Scientist: The target is an arsenate reductase from an unclassified Chloroflexota bacterium, possibly one domain of it: MQVFGREDSQETRAALRFFKERRLALQFVDLRRKPIAAGELRRFAERLGAAALVDTAGRAWAEAGLGYLRMDDTELAARLLADQRLLRLPLVRVGNEFAAGRDEAGWKALLQRA

The starting design is a 77-residue minibinder: SNEPTDEEDEELIRILQRRIAIVERLMNWASRQKSQSGDPDDQEFYEDLRDELWVIFTFLKLGLKEAQRRLARRQAQ

Folding the sequences together gives this model.
Amino acid sequence: MQVFGREDSQETRAALRFFKERRLALQFVDLRRKPIAAGELRRFAERLGAAALVDTAGRAWAEAGLGYLRMDDTELAARLLADQRLLRLPLVRVGNEFAAGRDEAGWKALLQRA
Amino acid sequence: SNEPTDEEDEELIRILQRRIAIVERLMNWASRQKSQSGDPDDQEFYEDLRDELWVIFTFLKLGLKEAQRRLARRQAQ
């Protein structure tokens, strides 16, 4: 299981606690140290859609001034590659199952696959 | 003036559309090469190639959309 996030994110810490309390071994990828690799982002975007990966409630989204634009998934993916502060953290993967943001139903589903 | 004209943006849009079409064909080709290969090292190469082509594709699409929006904004003034 992989968790992509930032330790200063409440949603990331909630996910780490959720999986650790359930005794799941996980790899934490700290996005403060390195950006998510393009291939990993592509797999999340293909499975969930790029719109599901964007934190539209976040400061980075507000600062980018993008709310007036209607963007398709490809354009959103480019913006996520260019500015990973836009990501809806955490991003969680087990095999071919994916979740983005604070999604406890998604996290429960991932437990059945772990 | 250093700002692009409508004609310059229209030409840029045509160029970007052609490049996008080429990259899409390359991504499809890379996927077929991966699926046709029996060698795990070749399969990994074609997956990595598709990842890199996807990055190029997304930035071309962003550039295209920005040129289209700039043109539309100017025509609405």

Where do they meet?

Colleague: The binder's second helix lies across two helical stretches of the target, around residues 38–43 and 74–82, and the loop at 69–72. The target's Leu41, Ala77, Ala78, Leu81 and Ala82 form a nonpolar patch, flanked by Arg42 and Arg43 on one side and Asp72, Glu75 and Arg79 on the other. All structures and binding effects here are computed, not measured.

Scientist: The first step is T58V/K65S. Is that bad news for binding?

Colleague: No, predicted binding improves, and this becomes the current lead. Val58 touches the target's Thr74 and Ala78 as threonine did, with a methyl replacing the hydroxyl, which may suit the nonpolar patch. Ser65 hydrogen-bonds to the target's Glu75, where lysine only rested against it. Either edit could be responsible.

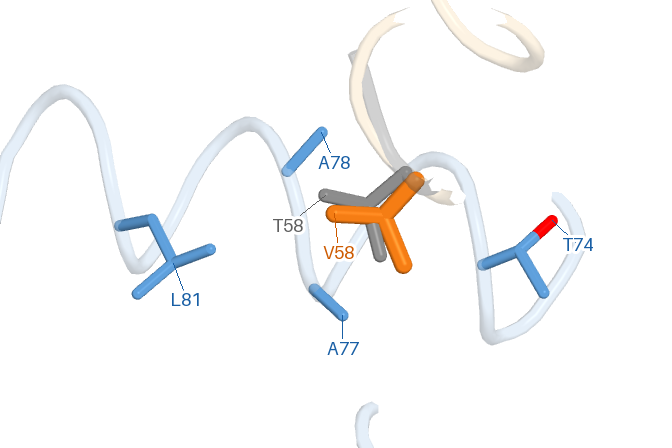
T58V near the target's Thr74, Ala77, Ala78 and Leu81, with the old side chain gray, the new one orange and target residues blue. Dashes in these pictures mark polar contacts in a single prediction; some don't hold up in repeat predictions, and the text doesn't count them.

Scientist: How does V55Q/F57S/K61E change binding?

Colleague: It erodes predicted binding badly, leaving no reliable pose. In the lead, Val55 touches the target's Leu81, while Phe57 and Lys61 touch its Thr74. Losing two nonpolar side chains and putting an acid near the target's Asp72 could all contribute.

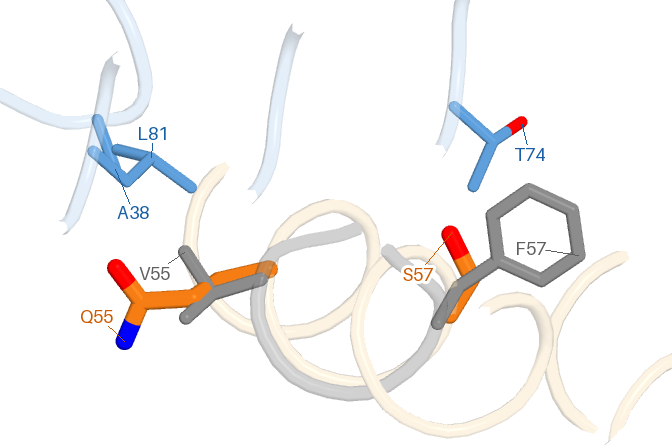
V55Q and F57S with the target's Ala38, Thr74 and Leu81.

Scientist: Would L62Y strengthen the grip?

Colleague: No, the predicted grip is much weaker. Leu62 fits against the target's Glu75, Ala78 and Arg79. Tyrosine keeps only the latter two, and although the binder's Ser65 now packs against Glu75, its Phe59 loses the target's Ala82. The ring may be too bulky.

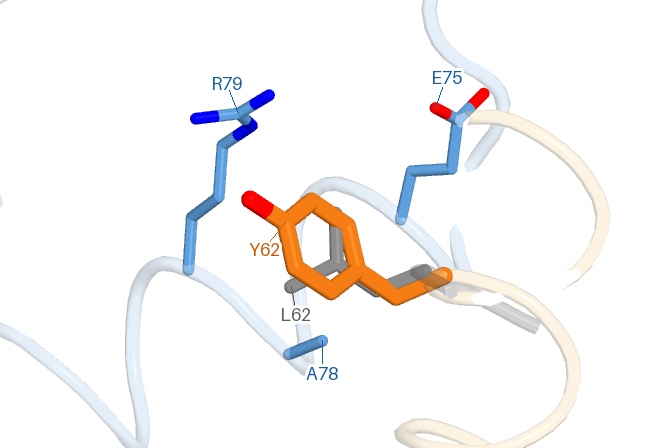
L62Y with the target's Glu75, Ala78 and Arg79.

Scientist: Is L62F, without the hydroxyl, bad news?

Colleague: Yes, predicted binding again falls steeply. Phenylalanine keeps all three of leucine's partners, yet the binder's Phe59 still loses the target's Ala82. That suggests the ring itself disturbs the neighbouring packing.

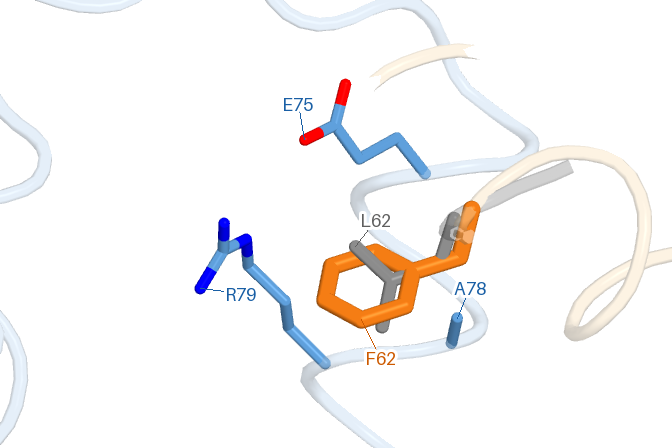
L62F with the target's Glu75, Ala78 and Arg79.

Scientist: What does E47D/D51I/V58N do?

Colleague: It severely erodes predicted binding, and the binder finds no dependable placement. The lead's Glu47 and Asp51 each form salt bridges with the target's Arg42 and Arg43. This step shortens one acid, removes the other and puts a polar amide against the target's Thr74 and Ala78, so the blame can't be divided.

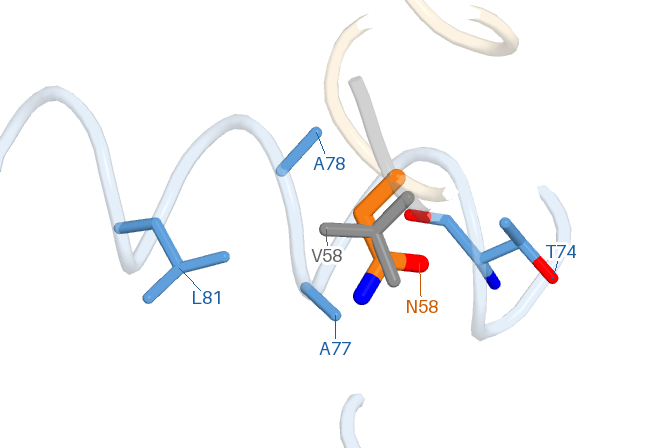
V58N with the target's Thr74, Ala77, Ala78 and Leu81.

Scientist: Would D51K/F59E/R69Y tighten the hold?

Colleague: No, the modelled hold is far weaker, and the pose is uncertain. Lys51 would face the target's arginines with a like charge. Glu59 puts an acid where phenylalanine covered the target's Ala78, Leu81 and Ala82. Tyr69 gives up arginine's salt bridge to the target's Glu75. Any of these could hurt.

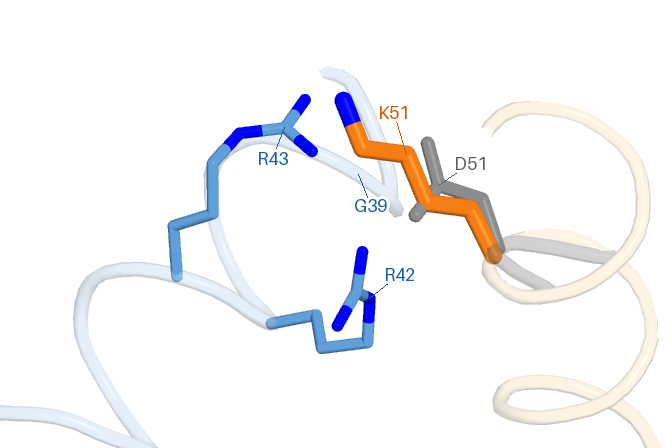
D51K, laid onto the earlier design's pose, with the target's Gly39, Arg42 and Arg43.

Scientist: Does W54F/F57K harm binding?

Colleague: Yes, predicted binding drops. Trp54 spans the target's Leu41, Arg42, Ala77 and Leu81, whereas phenylalanine reaches only Ala38 and Arg42. Lys57 still touches the target's Thr74, and Lys61 gains its Glu75, but the binder's Val55, Val58 and Phe59 each lose a contact. The smaller ring may unsettle the patch, though the edits aren't separated.

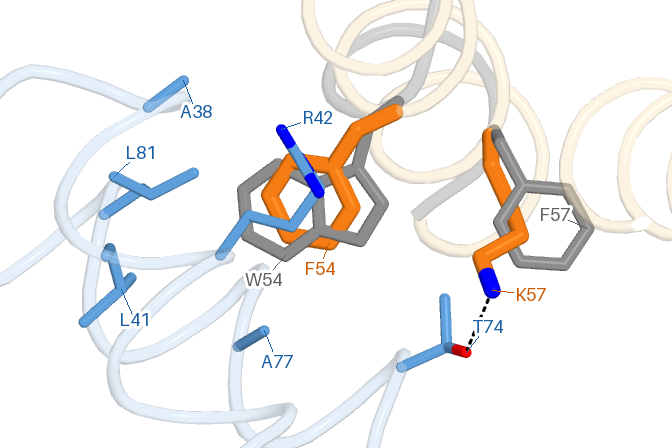
W54F and F57K with the target's Ala38, Leu41, Arg42, Thr74, Ala77 and Leu81.

Scientist: Briefly, how does D51E/F57Y/L62Q affect binding?

Colleague: It greatly weakens predicted binding. Glu51 keeps both salt bridges and Tyr57 stays on the target's Thr74, but Gln62 loses the target's Arg79. The binder's Trp54 and Phe59 also slip off the target's Leu41 and Ala82, respectively. Phe59 has lost that contact with every replacement of Leu62 so far, which makes Gln62 a suspect.

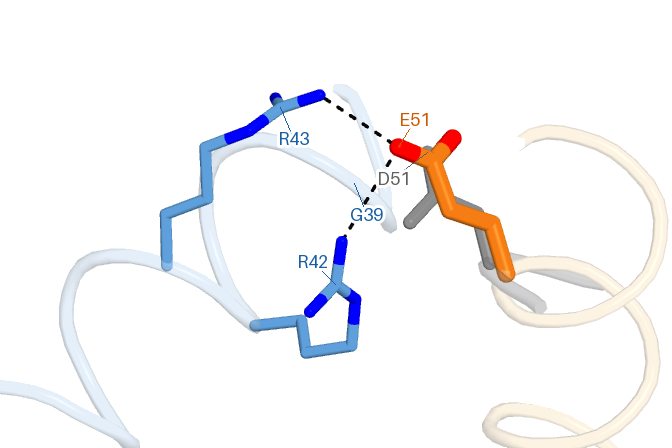
D51E with the target's Gly39, Arg42 and Arg43.

Scientist: Would E47Q/F59L/E66D improve the grip?

Colleague: No, it is predicted to be far weaker. Neutral Gln47 cannot form salt bridges with the target's Arg42 and Arg43, and only brushes them. Leu59 just grazes the target's Ala78, where phenylalanine covered three residues. Glu66 had little contact with the target's Arg79, while Asp66 sits near its Glu75, a like charge. All three look unhelpful.

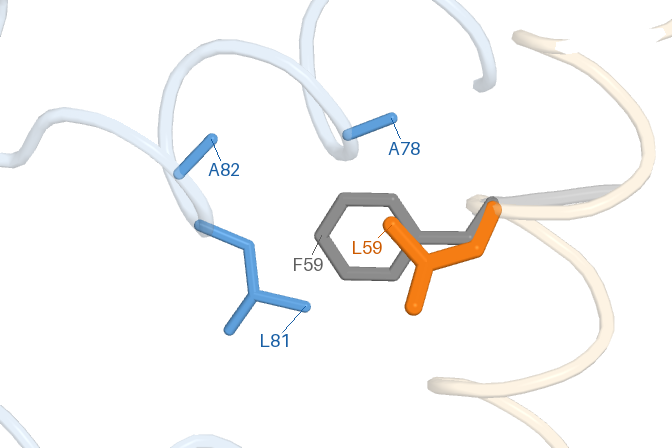
F59L with the target's Ala78, Leu81 and Ala82.

Scientist: Is V58L bad news?

Colleague: Yes, modelled binding declines. Leucine adds the target's Ala77 to valine's contacts with Thr74 and Ala78. However, the binder's Trp54 loses the target's Leu81, and Phe59 loses its Ala78 and Ala82. The longer side chain seems to prop its aromatic neighbours away from the surface.

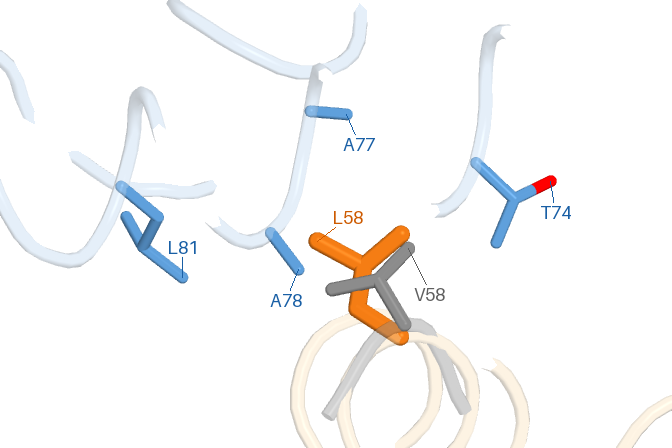
V58L with the target's Thr74, Ala77, Ala78 and Leu81.

Scientist: How does F59M change things?

Colleague: It erodes predicted binding. Methionine keeps the target's Ala78 but lets go of Leu81 and Ala82. It is nonpolar too, but a slim, flexible chain apparently covers this patch less well than a broad ring.

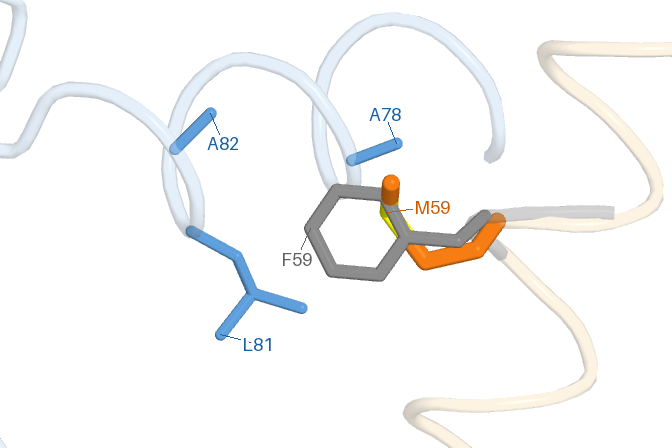
F59M with the target's Ala78, Leu81 and Ala82.

Scientist: Would F57L strengthen binding?

Colleague: No, it is expected to weaken it. Phe57 lies against the target's Thr74, which leucine scarcely reaches. Even with a single partner, the ring's reach appears useful.

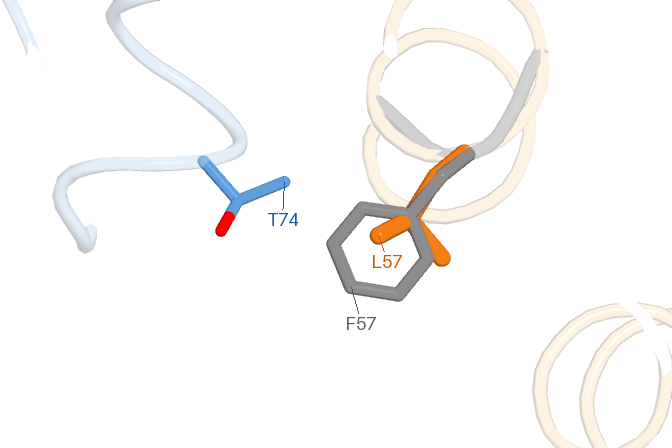
F57L with the target's Thr74.

Scientist: Is D9T/V58L a setback?

Colleague: Yes, a large one in the predictions. Leu58 again gains the target's Ala77, while Trp54 loses the target's Leu81 and Phe59 its Ala78. Position 9, in the binder's first helix, has no lasting target contact before or after. The contacts don't explain why this fares worse than V58L alone.

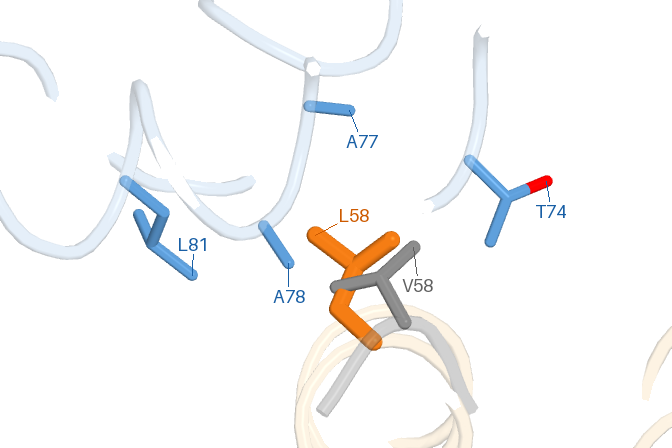
V58L with the target's Thr74, Ala77, Ala78 and Leu81.

Scientist: What does K61R do to binding?

Colleague: It leaves predicted binding about where it was, so the lead keeps lysine. Both side chains touch the target's Thr74, and arginine adds a salt bridge to its Asp72. That bridge may gain too little to offset stripping water from the charges.

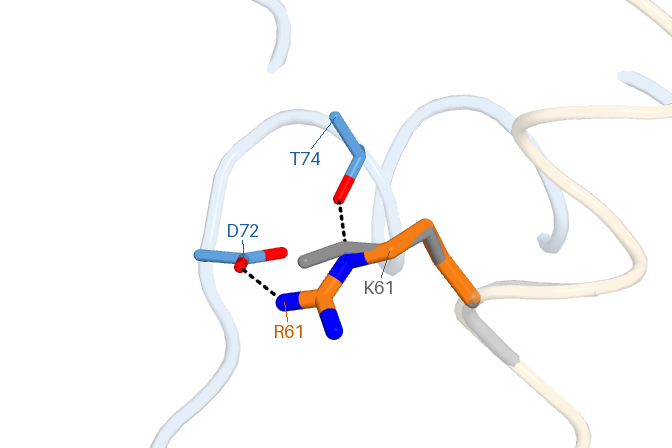
K61R with the target's Asp72 and Thr74.

Scientist: Would E47Q/R69T make the grip firmer?

Colleague: No, the computed grip is much looser. Gln47 again forfeits both salt bridges. The binder's Arg69 had touched the target's Leu69, hydrogen-bonded to its Arg70 backbone and paired with its Glu75, albeit near the like charge of its Arg79. Threonine keeps none of this, and Trp54 loses the target's Leu41. Both ends of the interface loosen together.

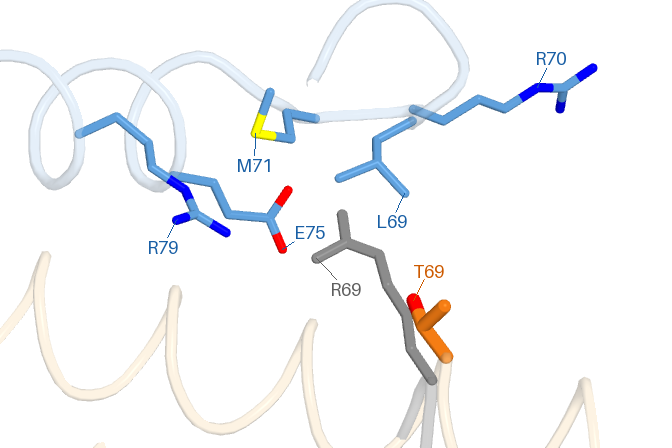
R69T with the target's Leu69, Arg70, Met71, Glu75 and Arg79.

Scientist: Is K61H bad for binding?

Colleague: No, predicted binding improves, and His61 joins the current lead. It keeps lysine's contact with the target's Thr74 and adds a hydrogen bond to its Asp72. Since arginine also reached Asp72 without benefit, histidine's compact shape may matter more than positive charge does.

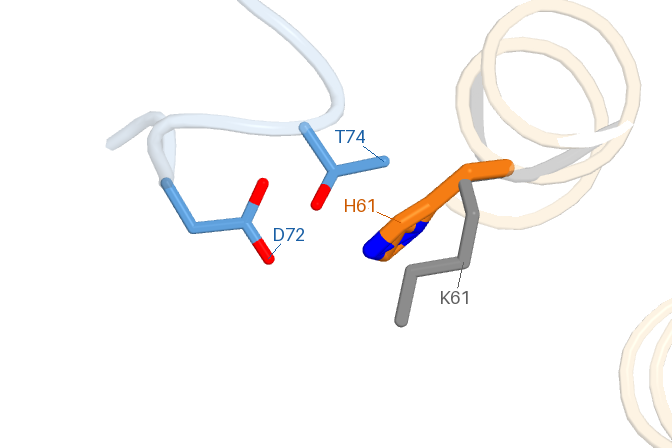
K61H with the target's Asp72 and Thr74.

Scientist: How does E24K/P40L/R50I change binding?

Colleague: It boosts predicted binding, and all three edits are carried forward. The binder's Arg50 had a salt bridge with the target's Glu46 but pressed against its Arg42, a like charge. Ile50 hardly touches Arg42, so relief from repulsion may outweigh the lost bridge. Ser65 also loses its hydrogen bond to the target's Glu75. Positions 24 and 40 make no stable target contact with either residue, but could act through the binder's fold, so Ile50 can't take sole credit.

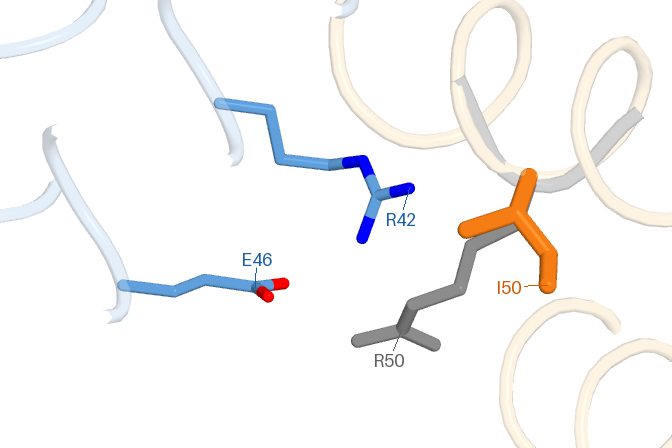
R50I with the target's Arg42 and Glu46.

Scientist: Would E47D/D51E/L62Y strengthen the hold?

Colleague: No, predicted binding falls sharply and the pose changes. Both acids keep their charge, yet neither stays in contact with the target's Arg42 and Arg43. Tyr62 sits on the target's Ala82, away from leucine's partners, Glu75 and Ala78. L62Y was already costly alone, so the effect of the acids' lengths remains unclear.

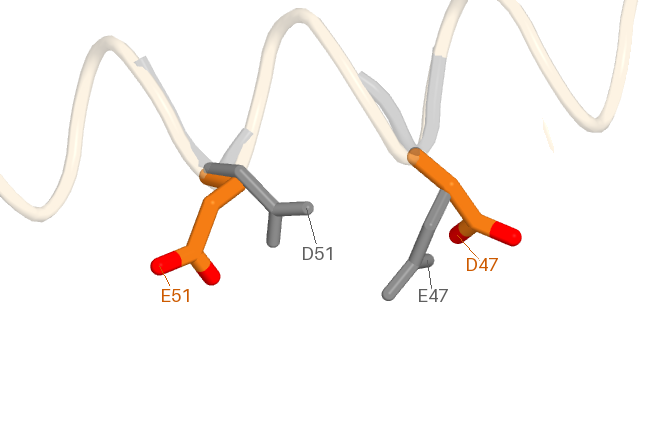
D51E and E47D, with the old binder laid onto the new pose and no target residue close enough to draw.

Scientist: Does S65T hurt binding?

Colleague: It is neither good nor bad in the predictions, and serine stays. Thr65 hydrogen-bonds to the target's Glu75, which Ser65 by now only skims. That bond seems to add little.

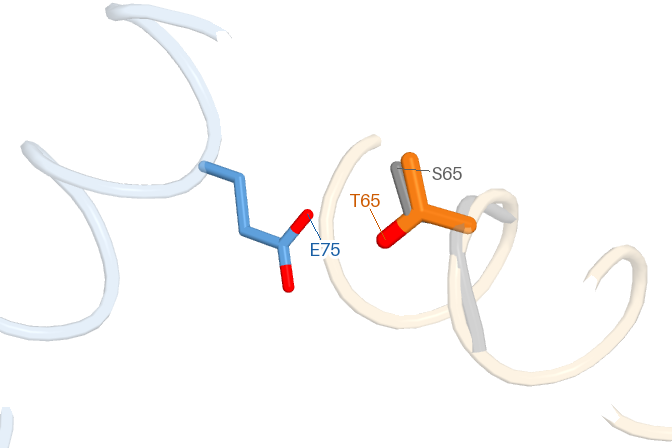
S65T with the target's Glu75.

Scientist: Which design comes out best overall?

Colleague: The one carrying E24K/P40L/R50I/T58V/K61H/K65S. It is predicted to bind far better than the start, with a confidently modelled interface.

Its sequence is: SNEPTDEEDEELIRILQRRIAIVKRLMNWASRQKSQSGDLDDQEFYEDLIDELWVIFVFLHLGLSEAQRRLARRQAQ

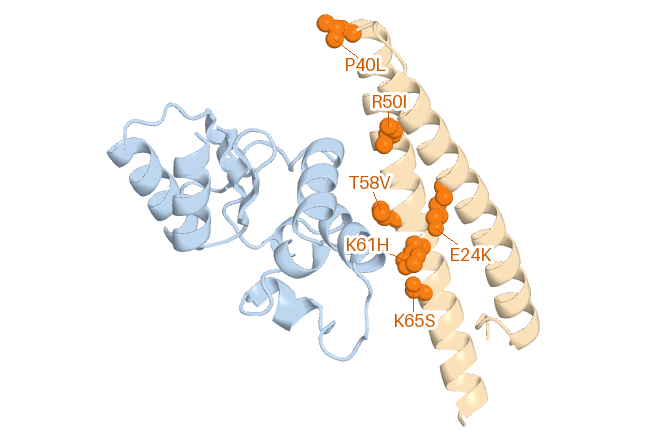
The whole final complex, with the target pale blue, the binder pale orange and side chains that differ from the start as orange spheres.

Scientist: So what does this target want from a binder?

Colleague: The predictions favor a closely fitted nonpolar centre. The binder's Trp54 and Phe59 spread over the target's Leu41, Leu81 and nearby alanines, with Val55 on Leu81 and Phe57 on Thr74. Between the rings, a small valine suits position 58, and leucine suits 62. The evidence is firmest at 57, 58, 59 and 62, where single edits all lower predicted binding.

Around that centre, they favor acids at binder positions 47 and 51 facing the target's Arg42 and Arg43, histidine at 61 for its Asp72, and Arg69 and Glu66 pairing with its Glu75 and Arg79, respectively. An uncharged residue at 50 may also help. Apart from histidine, these preferences rest on combined edits.

The predictions disfavor rings at 62, extra length at 58, replacing the rings at 57 or 59 with leucine or methionine as tried, and probably stripping the flanking salt bridges. An added contact is no guarantee of better predicted binding, especially when it costs the neighbouring side chains their own.